# Nanobody variants against DndE

This site on DndE, a bacterial DNA sulfur modification protein from Pseudomonadota, mixes nonpolar side chains with acidic and basic ones across a mostly helical surface. A binder has to cover the greasy parts while leaving each charged group either a partner or access to water. All structures and effects on binding described here are computed predictions, and none has been measured.

Target sequence: MLPNRLHISKHATDTLKQIKGRTGVTPNILCRMALTLSLEEGHEPNPDTVDLTGQEFNLATLLGDAALVYESLLKQAHGDLTPKQAQQMLAGHIDNGVGKIKHAKNVGDLI

Starting nanobody (VHH): EVQLVESGGGVVQPGGSLRLSCVASRITIGFIIMAWYRQTPGNQRDWLATITPLGKTLYADSVKGRFTVSRDNAKNTVYLQMNSLRPEDTALYYCRDAISEYWGQGTLVTVSS

Computed backbone of the complex, before any changes:
Amino acid sequence: MLPNRLHISKHATDTLKQIKGRTGVTPNILCRMALTLSLEEGHEPNPDTVDLTGQEFNLATLLGDAALVYESLLKQAHGDLTPKQAQQMLAGHIDNGVGKIKHAKNVGDLI
Amino acid sequence: EVQLVESGGGVVQPGGSLRLSCVASRITIGFIIMAWYRQTPGNQRDWLATITPLGKTLYADSVKGRFTVSRDNAKNTVYLQMNSLRPEDTALYYCRDAISEYWGQGTLVTVSS
């Protein structure tokens, strides 16, 4: 479902650098937290407006060996998606979720 | 260092029940996805169940209706309630922190008559 190479937005990229600088938590871990929080709140990204010009990740780097869990959550939330649509929805969720992590006081304590 | 410690495994008859526990230290499970897997010798680890920070659950078809994943955030513990156990449920059971990629050491479940 998800392609092997994935992009996030410039906004998410910059926000993740800020959070990493404050907490020491790497961007891939932060993306997983952001994705989880965004899916849990029921956010509905608009795939046609999602910025994909930020940082690139390999799928394995971004989601680790639990990628199927995250893909299942995306499918449960949004139905069957093409690889392009899945990348757009993932990036949109990360965009939403980094804002929520940015304000969390205890993110560094999670690892 | 993060640690995940599984317990509750043992020998049980077919149709019996077991409750597995996964106690986490140095991470807060309320903000991460936790999952249960099992492994038989010579095979890869099979995903069984997932619980999300807000309590959403997902199950593999092979265990749906028989297994229930739950959590107690105050004890930093995830549980797997296993009912109607079958001989093919015999395996080493692992919990998994899906965000930070840590595994536990496993707890053995043997279902035999």

Residues are numbered sequentially along each chain, without an antibody numbering scheme. Each step edits the current lead, the best nanobody so far, and DndE residues are always marked as the target's.

## Step 1: L54I

L54I, in CDR2, ranks worse than the starting design. L54 rests against target E40 and hydrogen bonds to it through the backbone. The variant has no reliable predicted placement, so contacts cannot explain the drop. Branching next to the backbone may suit the loop poorly in this particular design.

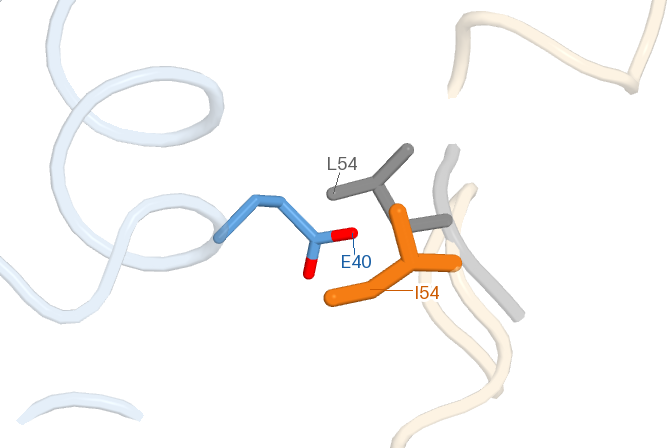
L54I beside target E40, with the old side chain in gray, the new one in orange and target residues in blue. These views use one predicted model apiece and draw its polar contacts as dashes; a bond that most other predictions lack is treated as absent in the text.

## Step 2: T52V

The calculation disfavors T52V, also in CDR2. T52 hydrogen bonds to target E40 and touches target L73. Valine has nearly the same shape but lacks the hydroxyl, which suggests that the hydrogen bond matters, although the variant's modelled position is too uncertain to confirm this.

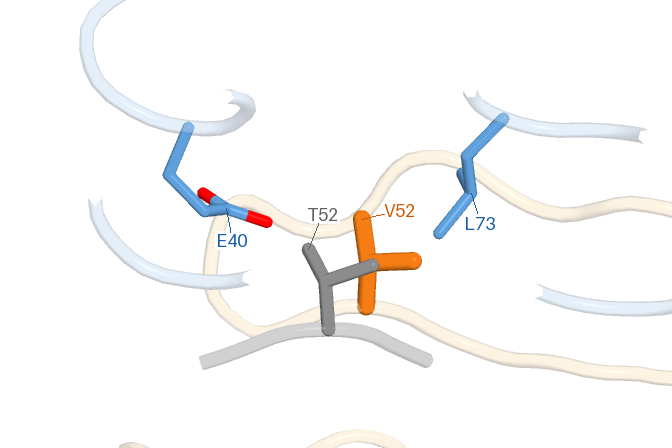
T52V with target E40 and L73.

## Step 3: F31L and I33N

With the CDR1 edits F31L and I33N, the nanobody is less likely to bind, by the model. In the current lead, F31 lies against target L110, and I33 against target T36, V69 and Y70. The variant settles into no dependable arrangement. Losing the aromatic ring or bringing an amide to a largely nonpolar patch could each be responsible.

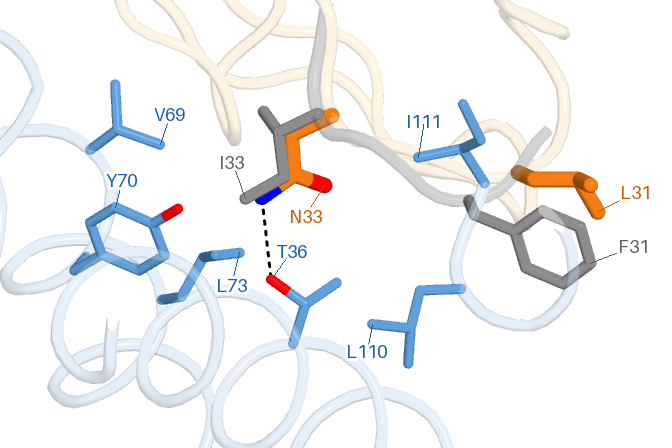
F31L and I33N with target T36, V69, Y70, L73, L110 and I111.

## Step 4: E101L

E101L, in CDR3, ranks far better, and this variant becomes the current lead. E101 forms a salt bridge with target R32 but also sits close to the like charge of target D65. Leucine still lies along target R32, and elsewhere binder L58 gains contact with target Q76. Relief from repulsion, together with easier burial of an uncharged side chain, plausibly outweighs the lost salt bridge.

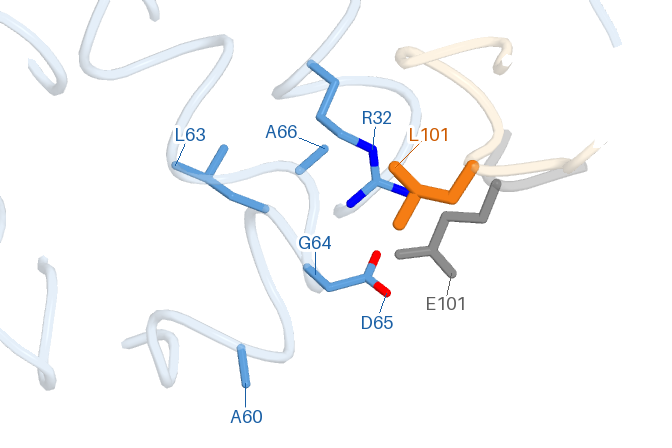
E101L among target R32, A60, L63, G64, D65 and A66.

## Step 5: I99Q

The CDR3 edit I99Q is strongly disfavored by the calculation. I99 presses against target R32 and M33 and makes a backbone hydrogen bond to that arginine. Glutamine keeps the bond and the methionine contact but stops packing against the arginine. Elsewhere, binder F31 leaves target L110 and binder I33 gains target L73. Since the hydrogen bond survives, the cost probably lies in nonpolar packing.

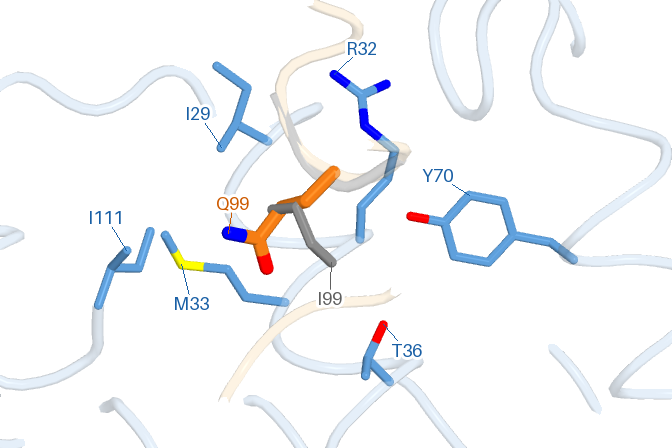
I99Q with target I29, R32, M33, T36, Y70 and I111.

## Step 6: I33L

I33L, in CDR1, ranks better and is carried forward alongside E101L. Before the edit, I33 touches target T36 and Y70. Leucine instead reaches target V69, Y70 and L73, while binder T52 gives up its contact with target L73. The two isomers are similarly hydrophobic, so the gain seems to come from shape, with leucine's more distant branch fitting the nonpolar patch better.

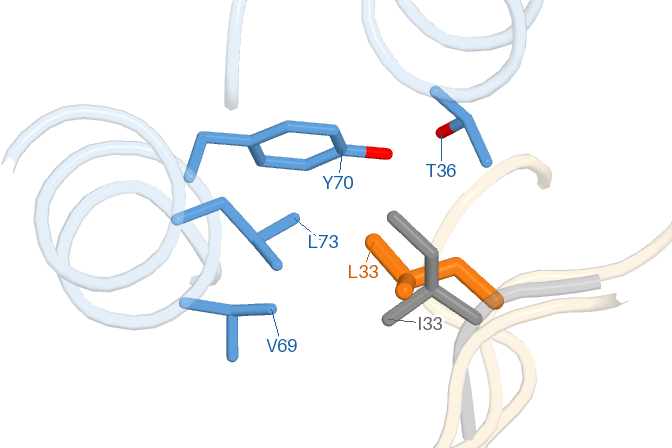
I33L with target T36, V69, Y70 and L73.

## Step 7: I32F

By the model, the CDR1 edit I32F makes binding less likely. I32 only grazes target L110 and I111. Phenylalanine makes fuller contact with target I111, and binder I99 picks up target T36, but binder F31 loses target L110. The new ring may win its contact at the expense of a more useful one next door.

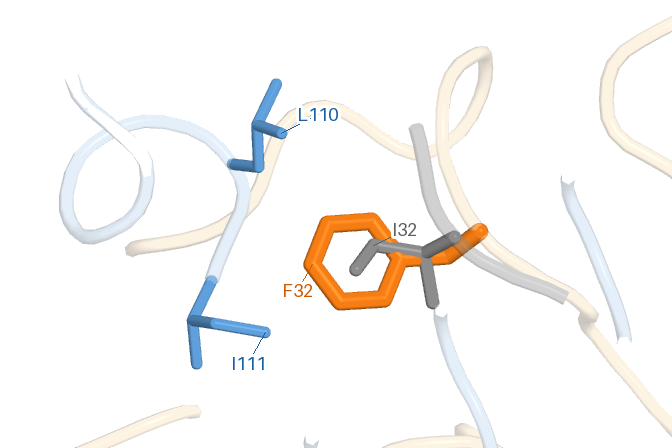
I32F beside target L110 and I111.

## Step 8: L54D

L54D ranks far worse than the current lead. Leucine here covers target E40 while its backbone bonds to that residue. No trustworthy complex emerges with aspartate, but repulsion between the two carboxylates is a likely cause.

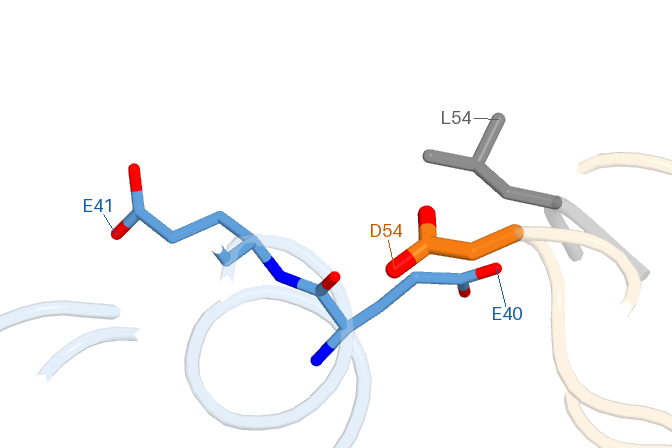
L54D, overlaid on the earlier design's pose, with target E40 and E41.

## Step 9: A98W

The calculation heavily disfavors A98W, in CDR3. A98 comes close enough to target Y70 for a backbone hydrogen bond. The tryptophan variant cannot be placed with confidence, perhaps because its large ring system prevents so close an approach.

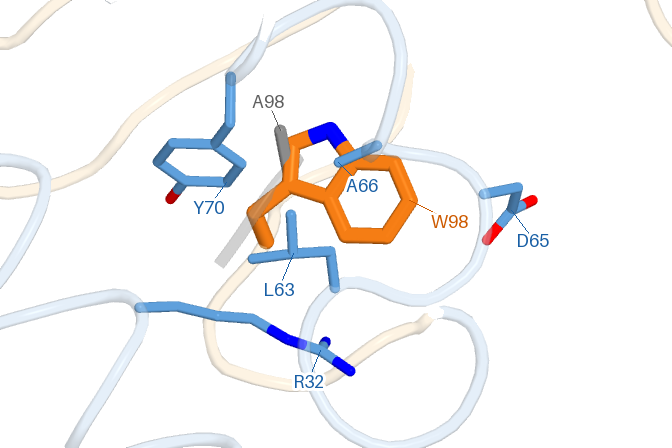
A98W with target R32, L63, D65, A66 and Y70.

## Step 10: L54E

L54E leaves the nanobody far less likely to bind, by the model. The leucine that rests on target E40 again becomes an acid, and again the complex is poorly defined. Glutamate's extra length offers no rescue compared with aspartate, which points to charge as the shared problem.

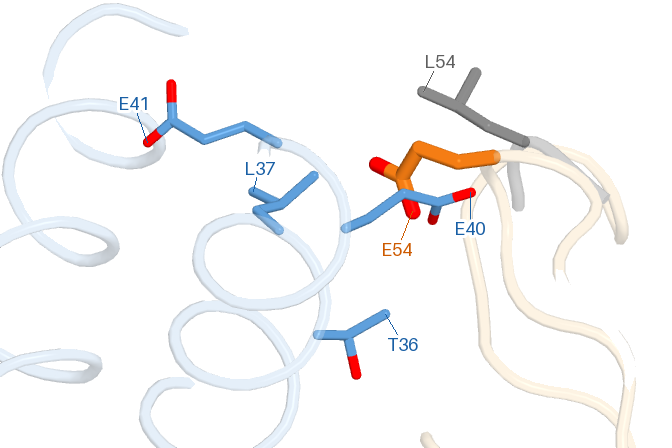
L54E, overlaid on the earlier design's pose, with target T36, L37, E40 and E41.

## Step 11: F31Y and L33F

Together, F31Y and L33F rank far worse. F31 meets target L110, and L33 fits against target V69, Y70 and L73, but the variant yields no reliable contacts to compare. The added hydroxyl may be costly to bury, or the ring at position 33 may crowd its patch. The two effects cannot be separated here.

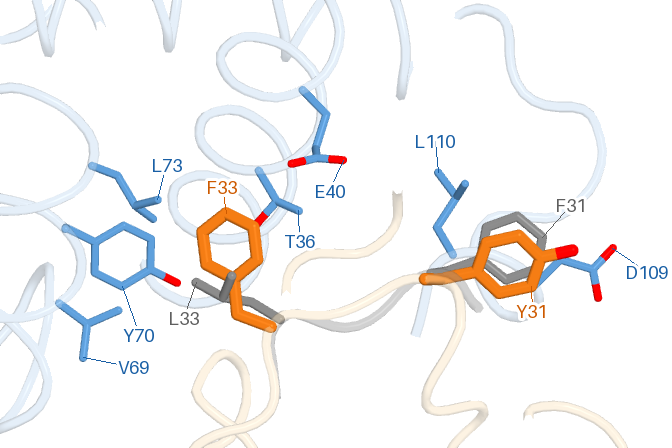
F31Y and L33F with target T36, E40, V69, Y70, L73, D109 and L110.

## Step 12: L58W

L58W, in CDR2, is disfavored by the calculation. L58 sits against target S72, L73 and Q76, whereas tryptophan merely brushes target S72 and Q76. The larger side chain makes less contact, probably because its rigid ring cannot settle into the space that leucine uses.

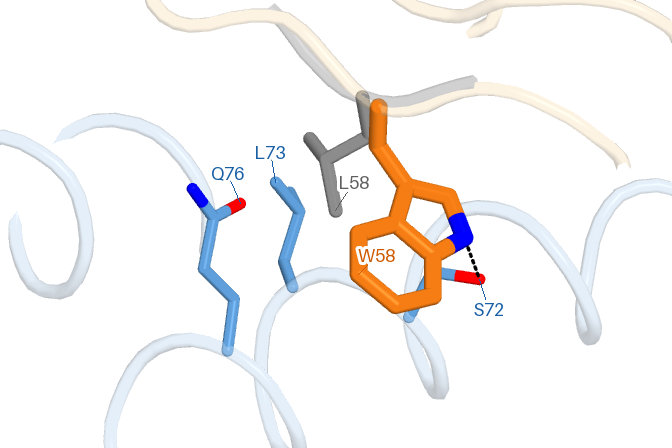
L58W with target S72, L73 and Q76.

## Step 13: L54D and A98F

The pair L54D and A98F ranks far worse. The original residues make backbone hydrogen bonds to target E40 and Y70, respectively, and the variant's position is uncertain. L54D is already strongly disfavored alone, so this step says little about phenylalanine at position 98.

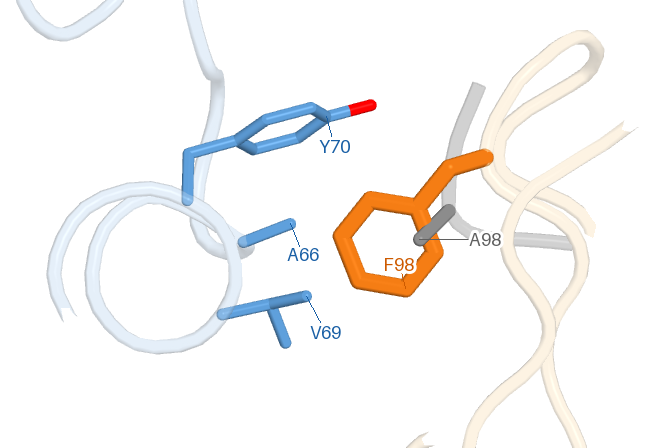
A98F, overlaid on the earlier design's pose, with target A66, V69 and Y70.

## Step 14: K56R and L101G

Combining K56R in CDR2 with L101G in CDR3 makes binding less likely, by the model. K56 only skims target L39, E40 and Q76. Arginine forms a salt bridge with target E40, and binder T52 gains packing on the same glutamate. Glycine, however, gives up leucine's contact with target R32. That loss, or a more flexible CDR3, may outweigh the new salt bridge, though this step isolates neither edit.

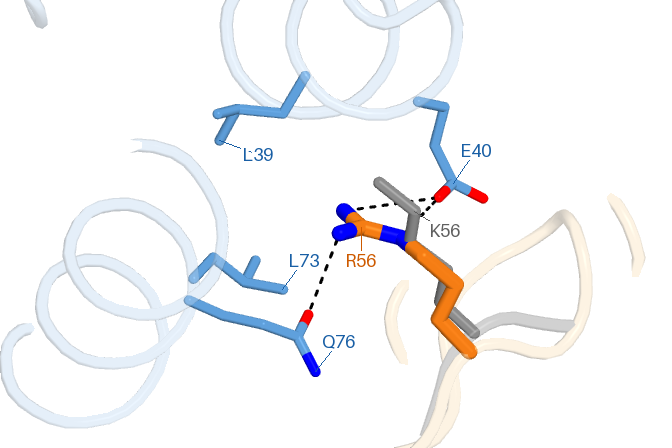
K56R with target L39, E40, L73 and Q76.

## Step 15: L58A and S100L

The calculation favors L58A in CDR2 with S100L in CDR3, and both join E101L and I33L in the current lead. Alanine keeps contact with target S72 but lets go of target L73 and Q76. Where S100 hardly reaches target I111, leucine nestles against target I29 and I111.

Elsewhere, binder A35 and Y37 now meet target V69, and binder W47 meets target S72. A smaller residue at position 58 may let the framework approach while L100 adds nonpolar contact, but the credit belongs to the pair.

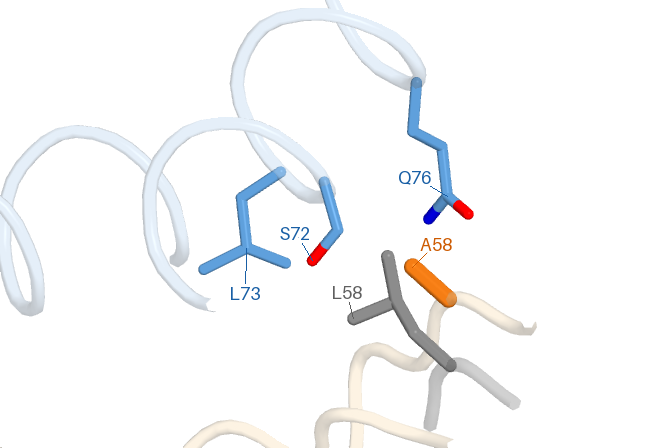
L58A with target S72, L73 and Q76.

## Step 16: T57R

T57R, in CDR2, ranks about the same and is not kept. Both residues hydrogen bond to target Q76 through the backbone, which probably explains why swapping the side chain matters little.

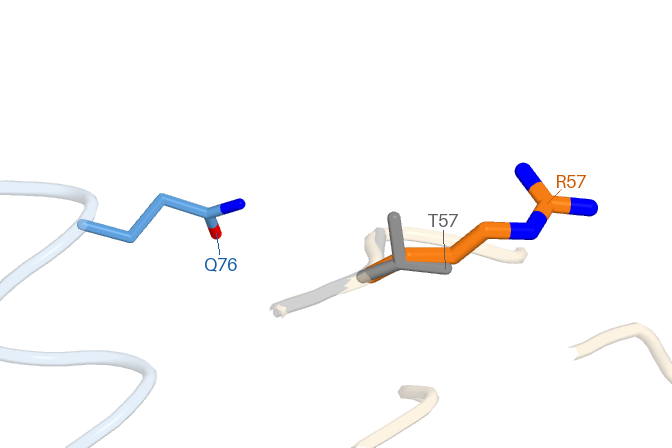
T57R beside target Q76.

## Step 17: K56R

Alone, K56R is neither favored nor disfavored, so lysine stays. In the current lead, K56 hydrogen bonds to the backbone of target L39 and E40, and arginine does the same. This points to L101G as the liability in step 14, although the surrounding design has since changed.

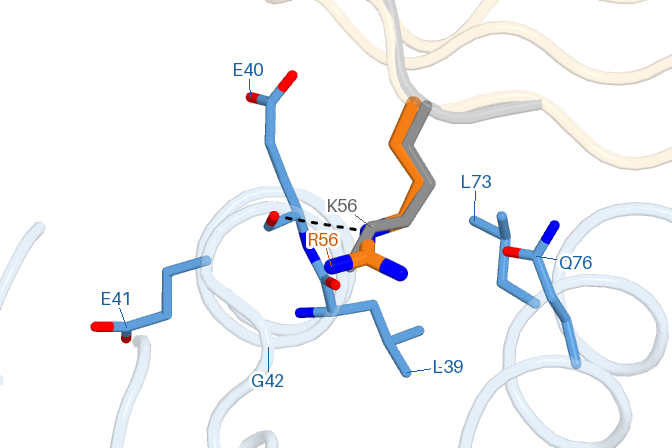
K56R with target L39, E40, E41, G42, L73 and Q76.

## Step 18: L54I

L54I ranks about level with the current lead and is not adopted. Isoleucine preserves both the packing and the backbone hydrogen bond with target E40, though binder K56 loses its bond to the backbone of target L39. The same edit ranks worse in step 1, so its cost depends on context. A broader interface may now absorb a small disturbance in CDR2.

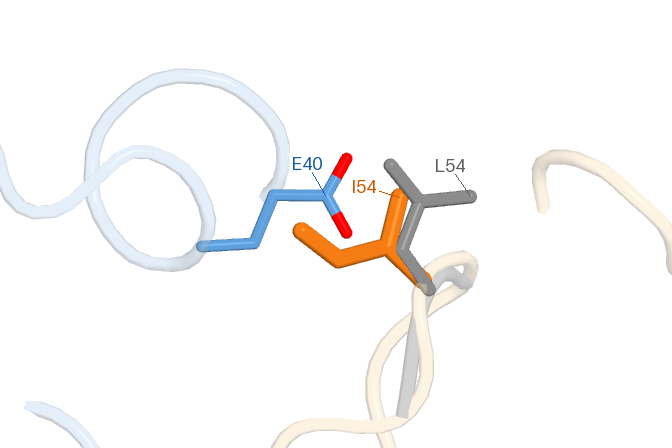
L54I beside target E40.

## What DndE wants from a binder

The best design overall carries I33L, L58A, S100L and E101L. It ranks far better than the start, and its interface is predicted with confidence.

Final sequence: EVQLVESGGGVVQPGGSLRLSCVASRITIGFILMAWYRQTPGNQRDWLATITPLGKTAYADSVKGRFTVSRDNAKNTVYLQMNSLRPEDTALYYCRDAILLYWGQGTLVTVSS

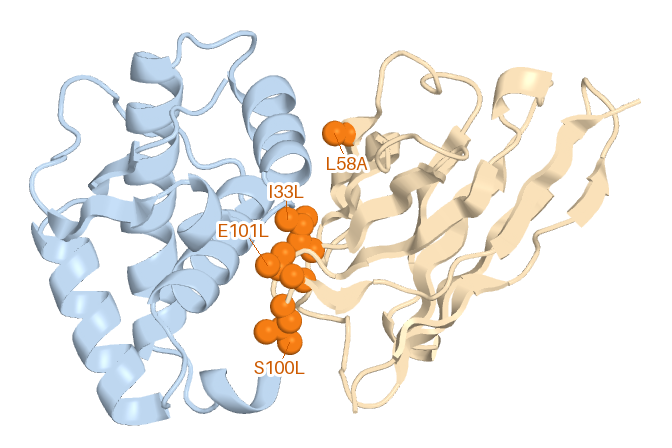
The whole final complex, with the target in pale blue, the binder in pale orange and side chains that differ from the start as orange spheres.

The predictions favor a hydrophobic CDR3, with I99, L100 and L101 covering target I29, R32, M33 and I111. Beside them, binder R96 pairs with target D65, and a small A98 sits close to target V69 and Y70. In CDR1, they favor leucine at position 33 against target V69, Y70 and L73, with F31 resting on target L110.

CDR2 is organized around target E40. The favored arrangement has a hydroxyl at position 52, an aliphatic side chain at 54, lysine or arginine at 56, and backbone hydrogen bonds from 54 and 55. Alanine at 58 is favored in company with L100, in a design whose framework residues Y37 and W47 also reach the target.

The calculation argues against acids at binder positions 54 and 101, where they face target carboxylates. It also disfavors glutamine at 99 and bulky aromatic rings at 32, 58 and 98. A salt bridge or a larger side chain is not enough to raise predicted binding here, and the preferred side chains are those that fit the nonpolar patches while preserving the hydrogen bonds around them.